Engineer: The target is a restriction endonuclease from a Gammaproteobacteria bacterium.

Target sequence: MHEVKYRNKFLHCSGLLQDHLKTDINEIFEIIGSIKWQPEFIFERSGNDNLKLQTAYNERFKTELENRGWETQPKLSEKPRLIGDFRKNLVFGEIQFGNSATLYRDFYKFQYGVQNGLVYLNVLITPVSPAKFFPTRPDSVANMAEYDLALRYFEELPISVPTLVIGLEPDSQ

Starting nanobody, numbered sequentially along the chain: DVQLQESGGGLVQAGGSLRLSCAASGSSLNDYNVGWWRQAPGKEREFVARIDVDGGILLADSVKGRFTISIDSAENTLALQMNRLKPEDTAVYYCFAANFGLYWGQGTQVTVSS

Analyst: The structures and binding effects discussed here are all predicted rather than measured.

Engineer: How does the nanobody fare with N33→S in CDR1 and A98→D in CDR3?

Analyst: It greatly underperforms the starting design, our reference, in silico. Binder N33 hydrogen-bonds to target E30 and the T23 backbone, while A98 rests against target N26 and makes a backbone hydrogen bond to it. The mutant cannot be placed confidently, so its contacts are unknown. Serine may be too short, and aspartate may be unwelcome near an acidic helix.

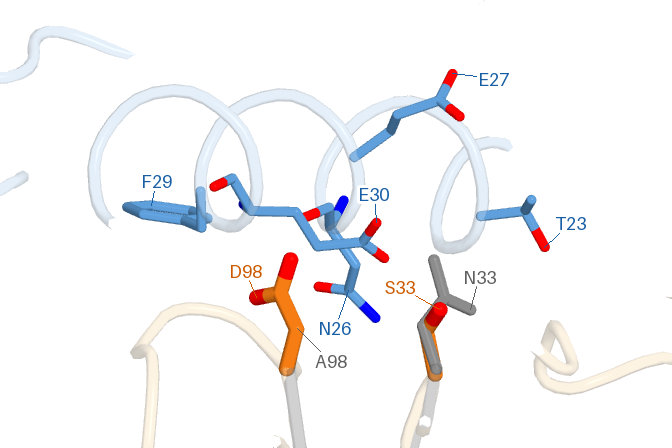
N33→S and A98→D overlaid on the reference pose near target T23, N26 and E30, with old side chains gray, new ones orange and target residues blue. Throughout, dashed lines are the polar contacts of just the one model drawn; some don't hold up in repeat predictions, and the text doesn't count them.

Engineer: What about F96→L and F100→Y, both in CDR3?

Analyst: This mutant also underperforms badly in silico, with no reliable pose. Binder F96 lies against target E30, and F100 nestles among target F10, Q18, K22 and I25. Leucine loses a flat ring, and tyrosine adds a hydroxyl to a partly hydrophobic site. Either could be responsible.

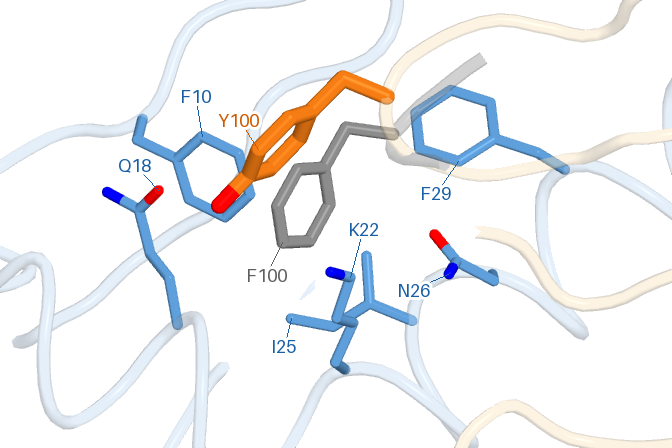
F100→Y overlaid on the reference pose among target F10, Q18, K22 and I25.

Engineer: And N33→T and F100→N, with L58→P in CDR2?

Analyst: In silico, they underperform by a wide margin. Binder L58 only grazes target E27, though proline could distort the nanobody's backbone. Threonine may miss the hydrogen bonds of N33, and asparagine lacks the hydrophobic bulk of F100. Without a trustworthy pose, these remain guesses.

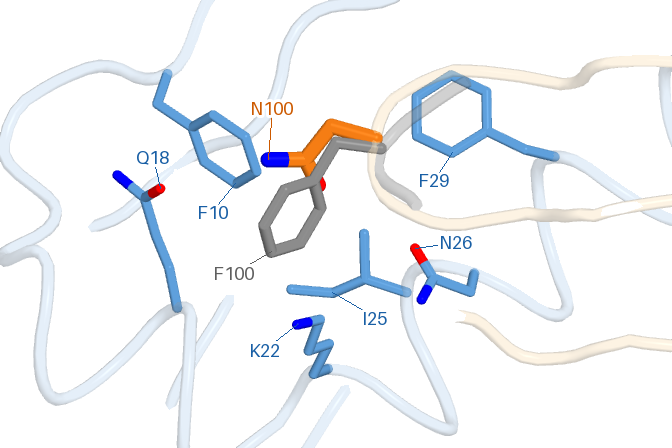
F100→N superimposed on the reference pose near target F10, I25 and F29.

Engineer: What if F100→Y comes with its CDR3 neighbour L102→K?

Analyst: The pair heavily underperforms in silico, and its placement is uncertain. In the reference, L102 covers target G33 and makes a backbone hydrogen bond to target Y6. Glycine leaves a bare patch on the helix, which probably suits leucine better than charged lysine, but the tyrosine may also contribute.

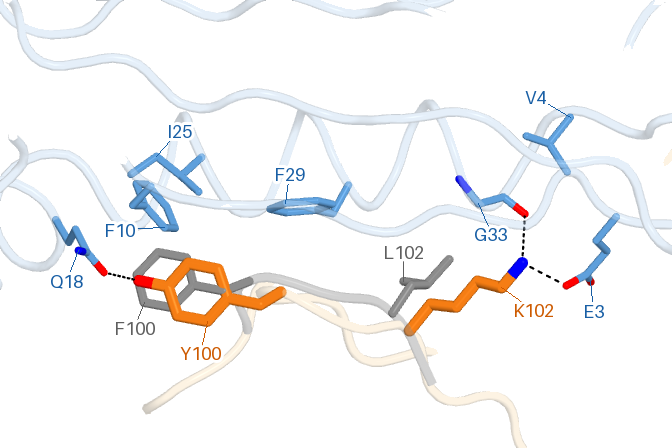
F100→Y and L102→K with target E3, F10, I25 and G33.

Engineer: How do N99→R, G101→Y and L102→I do, all in CDR3?

Analyst: They underperform severely in silico. Binder N99 brushes target K22 and N26, and G101 brushes target Y6 and F29. No dependable new pose emerges, but arginine could repel that lysine, tyrosine could crowd the loop, and isoleucine branches closer to the backbone than leucine does.

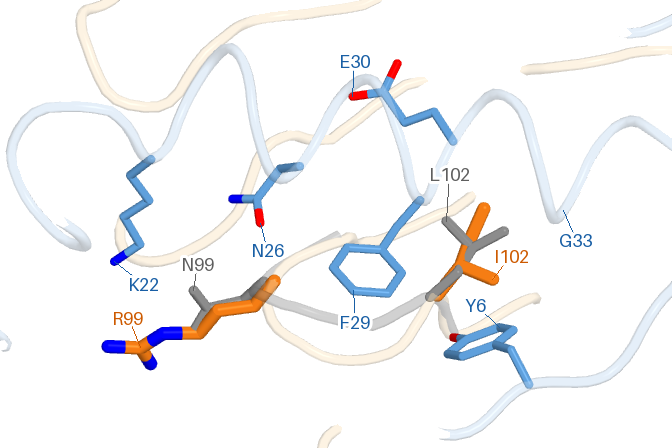
L102→I and N99→R overlaid on the reference pose near target Y6, K22, N26 and G33.

Engineer: What happens with N33→H, N99→S and F100→Y?

Analyst: The mutant falls far below the reference in silico, without a clear binding mode. Every mutant carrying F100→Y has done so, which casts suspicion on the added hydroxyl. It never comes alone, however, and the histidine and serine cannot be judged separately here.

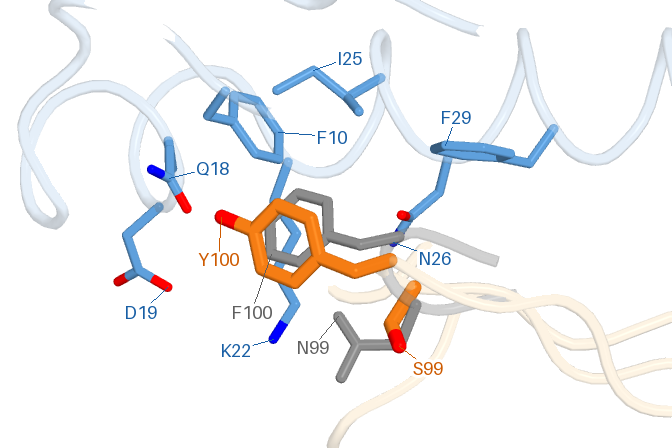
F100→Y and N99→S laid over the reference pose near target F10, Q18, K22 and N26.

Engineer: And D31→E in CDR1, together with G101→Y?

Analyst: That combination greatly underperforms in silico and has no settled pose. Binder D31 hydrogen-bonds to target K22 through its backbone, which glutamate could in principle preserve. Replacing glycine with a large ring beside target Y6 and F29 seems the likelier problem.

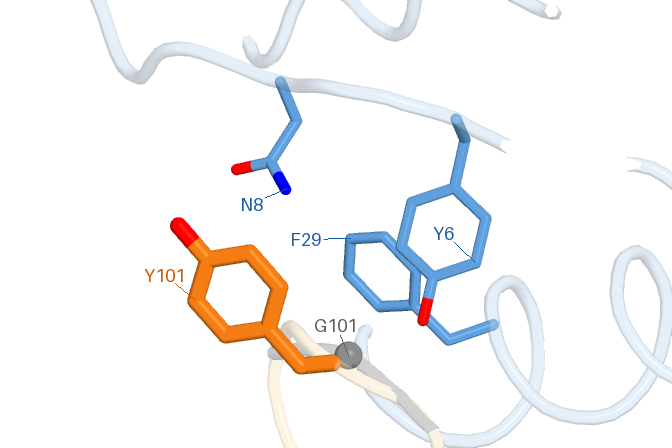
G101→Y overlaid on the reference pose beside target Y6, N8 and F29.

Engineer: What do N99→E, F100→V and L102→V give?

Analyst: A mutant that markedly underperforms in silico. Glutamate might pair with target K22, but the pose is too uncertain to tell. Both valines shrink hydrophobic side chains, plausibly leaving gaps over target F10, I25 and G33.

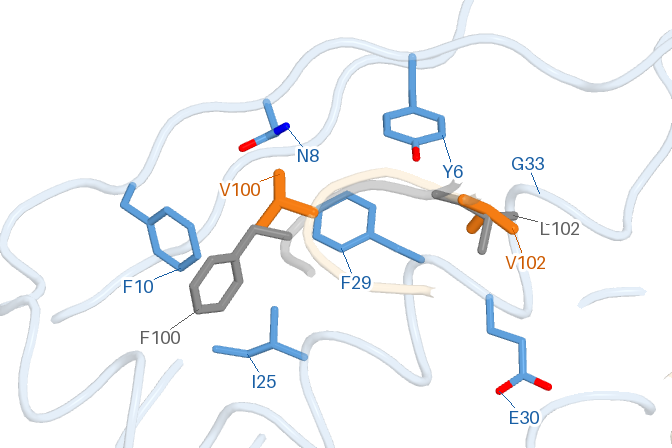
F100→V and L102→V with target F10, I25, F29 and G33.

Engineer: Suppose G101→Y is paired with D54→E in CDR2.

Analyst: It underperforms by a large margin in silico, with no convincing placement. Binder D54 has only a glancing contact with target T23, and glutamate keeps its charge. G101→Y has now fared poorly with varied partners, suggesting that the loop needs glycine's small size or flexibility.

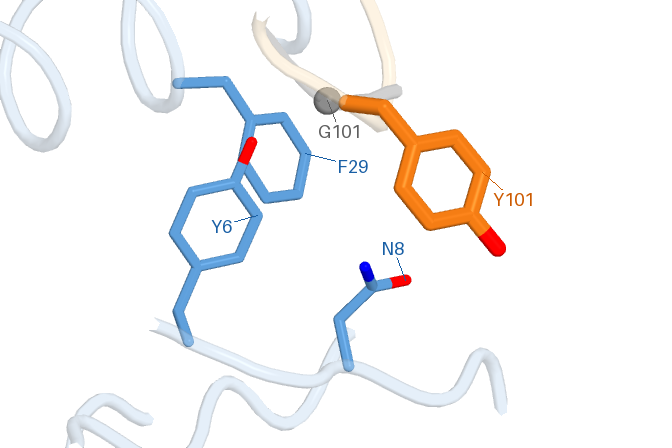
G101→Y beside target Y6, N8 and F29.

Engineer: How about F96→D and G101→R?

Analyst: In silico, these underperform drastically. Aspartate would replace the ring against target E30 with a like charge, while arginine adds bulk near target Y6 and F29. Either could explain why the complex is no longer predicted with confidence.

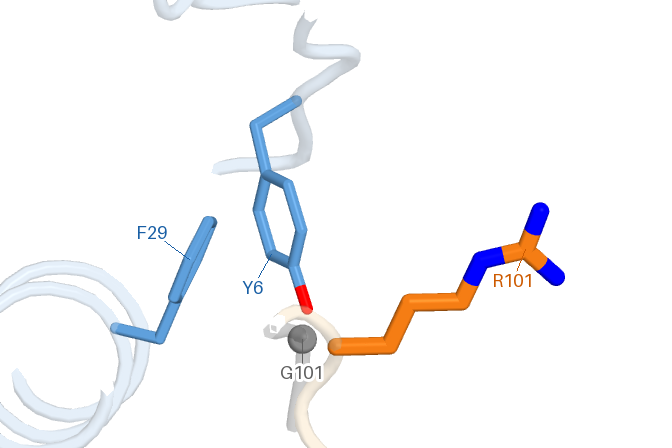
G101→R superimposed on the reference pose near target Y6 and F29.

Engineer: And N99→S with L102→R?

Analyst: This pair strongly underperforms in silico, leaving the pose unresolved even with binder F100 and G101 intact. Since N99 makes little contact, I suspect the long, charged arginine over target G33, although serine is not ruled out.

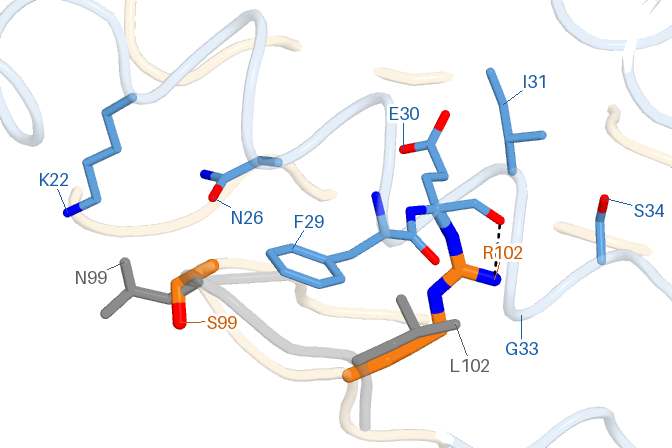
L102→R and N99→S with target K22, N26, G33 and S34.

Engineer: What comes of F100→N, G101→A and L102→V?

Analyst: The result is far below the reference in silico. The new contacts cannot be read reliably, but the mutations trim the side chains that meet target F10, I25 and G33 and restrict the backbone between them. Whether alanine alone would be tolerated stays open.

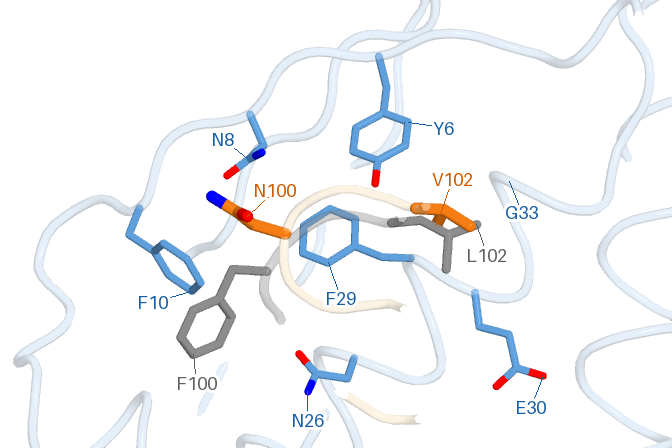
F100→N and L102→V with target Y6, F10, F29 and G33.

Engineer: What about D52→S and V53→Q in CDR2, with N99→D?

Analyst: This mutant outperforms the reference in silico. Binder V53 only skims target K22 and T23, whereas Q53 lies against K22. Binder D99 turns a faint contact into a salt bridge with the same lysine, while S52 largely gives up the contact of D52 with target T23.

Elsewhere, binder F100 gains contact with target F29. Binder D31 loses its backbone hydrogen bond to target K22, E44 its packing against target R60, and R45 its hydrogen bond to the backbone of target G33. Better engagement of K22 plausibly outweighs those losses, though no single mutation can take the credit. All three carry forward into the new reference.

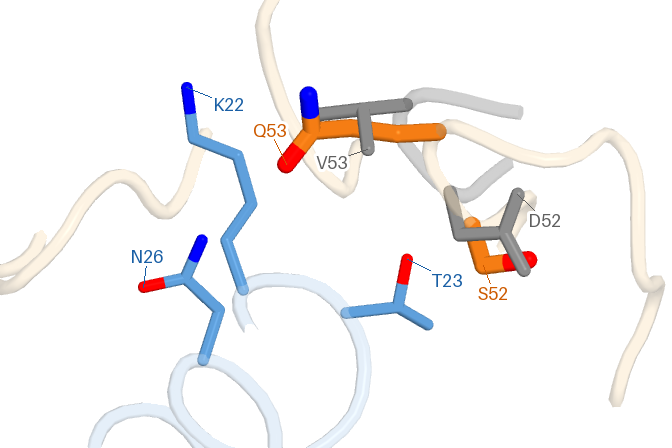
V53→Q and D52→S beside target K22, T23 and N26.

Engineer: From there, what do Q53→V and L58→E do?

Analyst: They underperform the new reference in silico. Restoring valine leaves only a light touch on target K22. Binder L58, which rests against target R68 in this reference, becomes a glutamate close to the like charge of target E27. The hydrogen bonds of binder D31 and R45 return and Y94 meets target M1, but F100 loses target F29. Lost packing, repulsion or both could explain the decline, and neither mutation is kept.

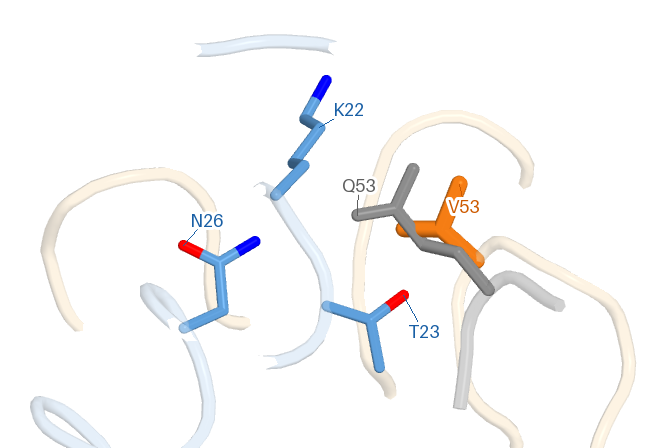
Q53→V beside target K22, T23 and N26.

Engineer: How do D31→Y, N33→M and F96→K fare?

Analyst: They underperform greatly in silico, yielding no credible pose. Binder D31 now hardly reaches target K22, so its contacts explain little. Methionine cannot reproduce the hydrogen bonds of N33, and lysine sacrifices the ring of F96, even though its charge might seem to suit target E30.

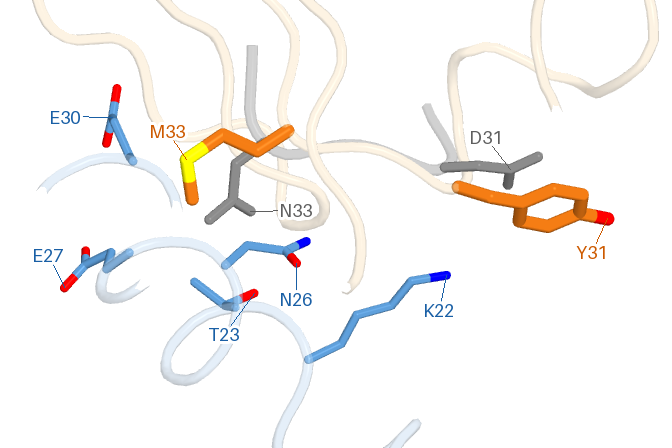
N33→M and D31→Y near target K22, T23, N26 and E30.

Engineer: And N33→H with L58→N?

Analyst: In silico, this pair outperforms the reference, and both mutations are kept. Binder H33 gives up the hydrogen bond to the target's T23 backbone, retains the one to E30, and lies against N26, E27 and E30. A polar ring seems well suited to covering this helix while still hydrogen-bonding. Binder N58 loses leucine's contact with target R68 and finds no steady partner.

Binder W37 gains a hydrogen bond to target E30, and D54 settles against target T23 with a backbone hydrogen bond. Binder R50 loses its salt bridge to target E27, and A98 its backbone hydrogen bond to target N26. Histidine's effect is not isolated, but its earlier poor showing may reflect the accompanying N99→S and F100→Y, or the different background.

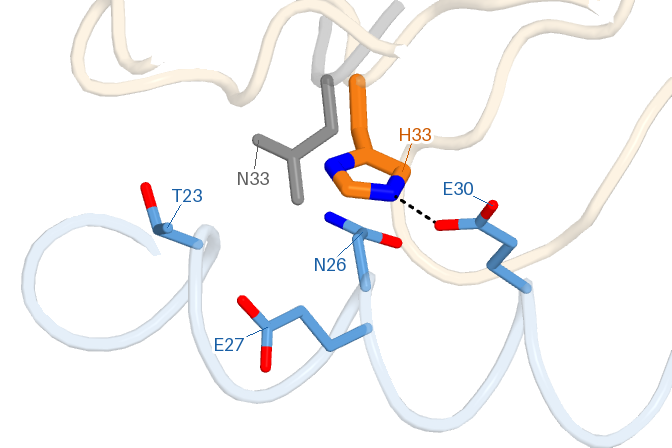
N33→H beside target T23, N26, E27 and E30.

Engineer: Which design is best overall?

Analyst: The one carrying N33→H, D52→S, V53→Q, L58→N and N99→D. It far outperforms the start in silico, and its interface is predicted with confidence.

Its sequence: DVQLQESGGGLVQAGGSLRLSCAASGSSLNDYHVGWWRQAPGKEREFVARISQDGGINLADSVKGRFTISIDSAENTLALQMNRLKPEDTAVYYCFAADFGLYWGQGTQVTVSS

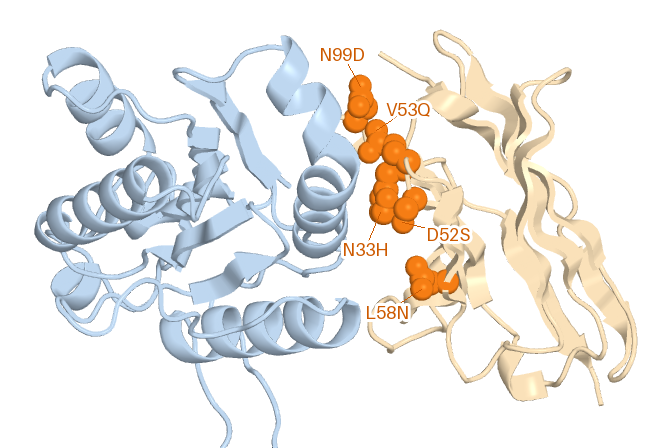
The whole final complex, with the target pale blue, the binder pale orange and side chains that differ from the start as orange spheres.

Engineer: What does this target want from a binder?

Analyst: The predictions favor a hydrophobic CDR3 tip, with F100 among target F10, Q18, K22 and I25, glycine at 101, and L102 over target G33. Backbone hydrogen bonds tie binder D99 and F100 to target N26, and L102 to target Y6. The salt bridge from D99 to target K22 is not evident in the final model, so the value of that charge is less certain.

Around target E30, they favor rings and polar partners: binder F96 for packing, H33 and framework W37 for hydrogen bonds, and R50 for a salt bridge. A long polar side chain at binder 53 reaches target K22 and N26, while D54 meets target T23. Framework charges complement the edge, with binder E44 pairing with target K36 and binder R45 with target E3.

They disfavor mutants that replace binder F96, F100, G101 or L102, or put an acid at binder 58 or 98 near the target's acidic helix. Because every mutant combines mutations, these preferences for individual positions remain inferences.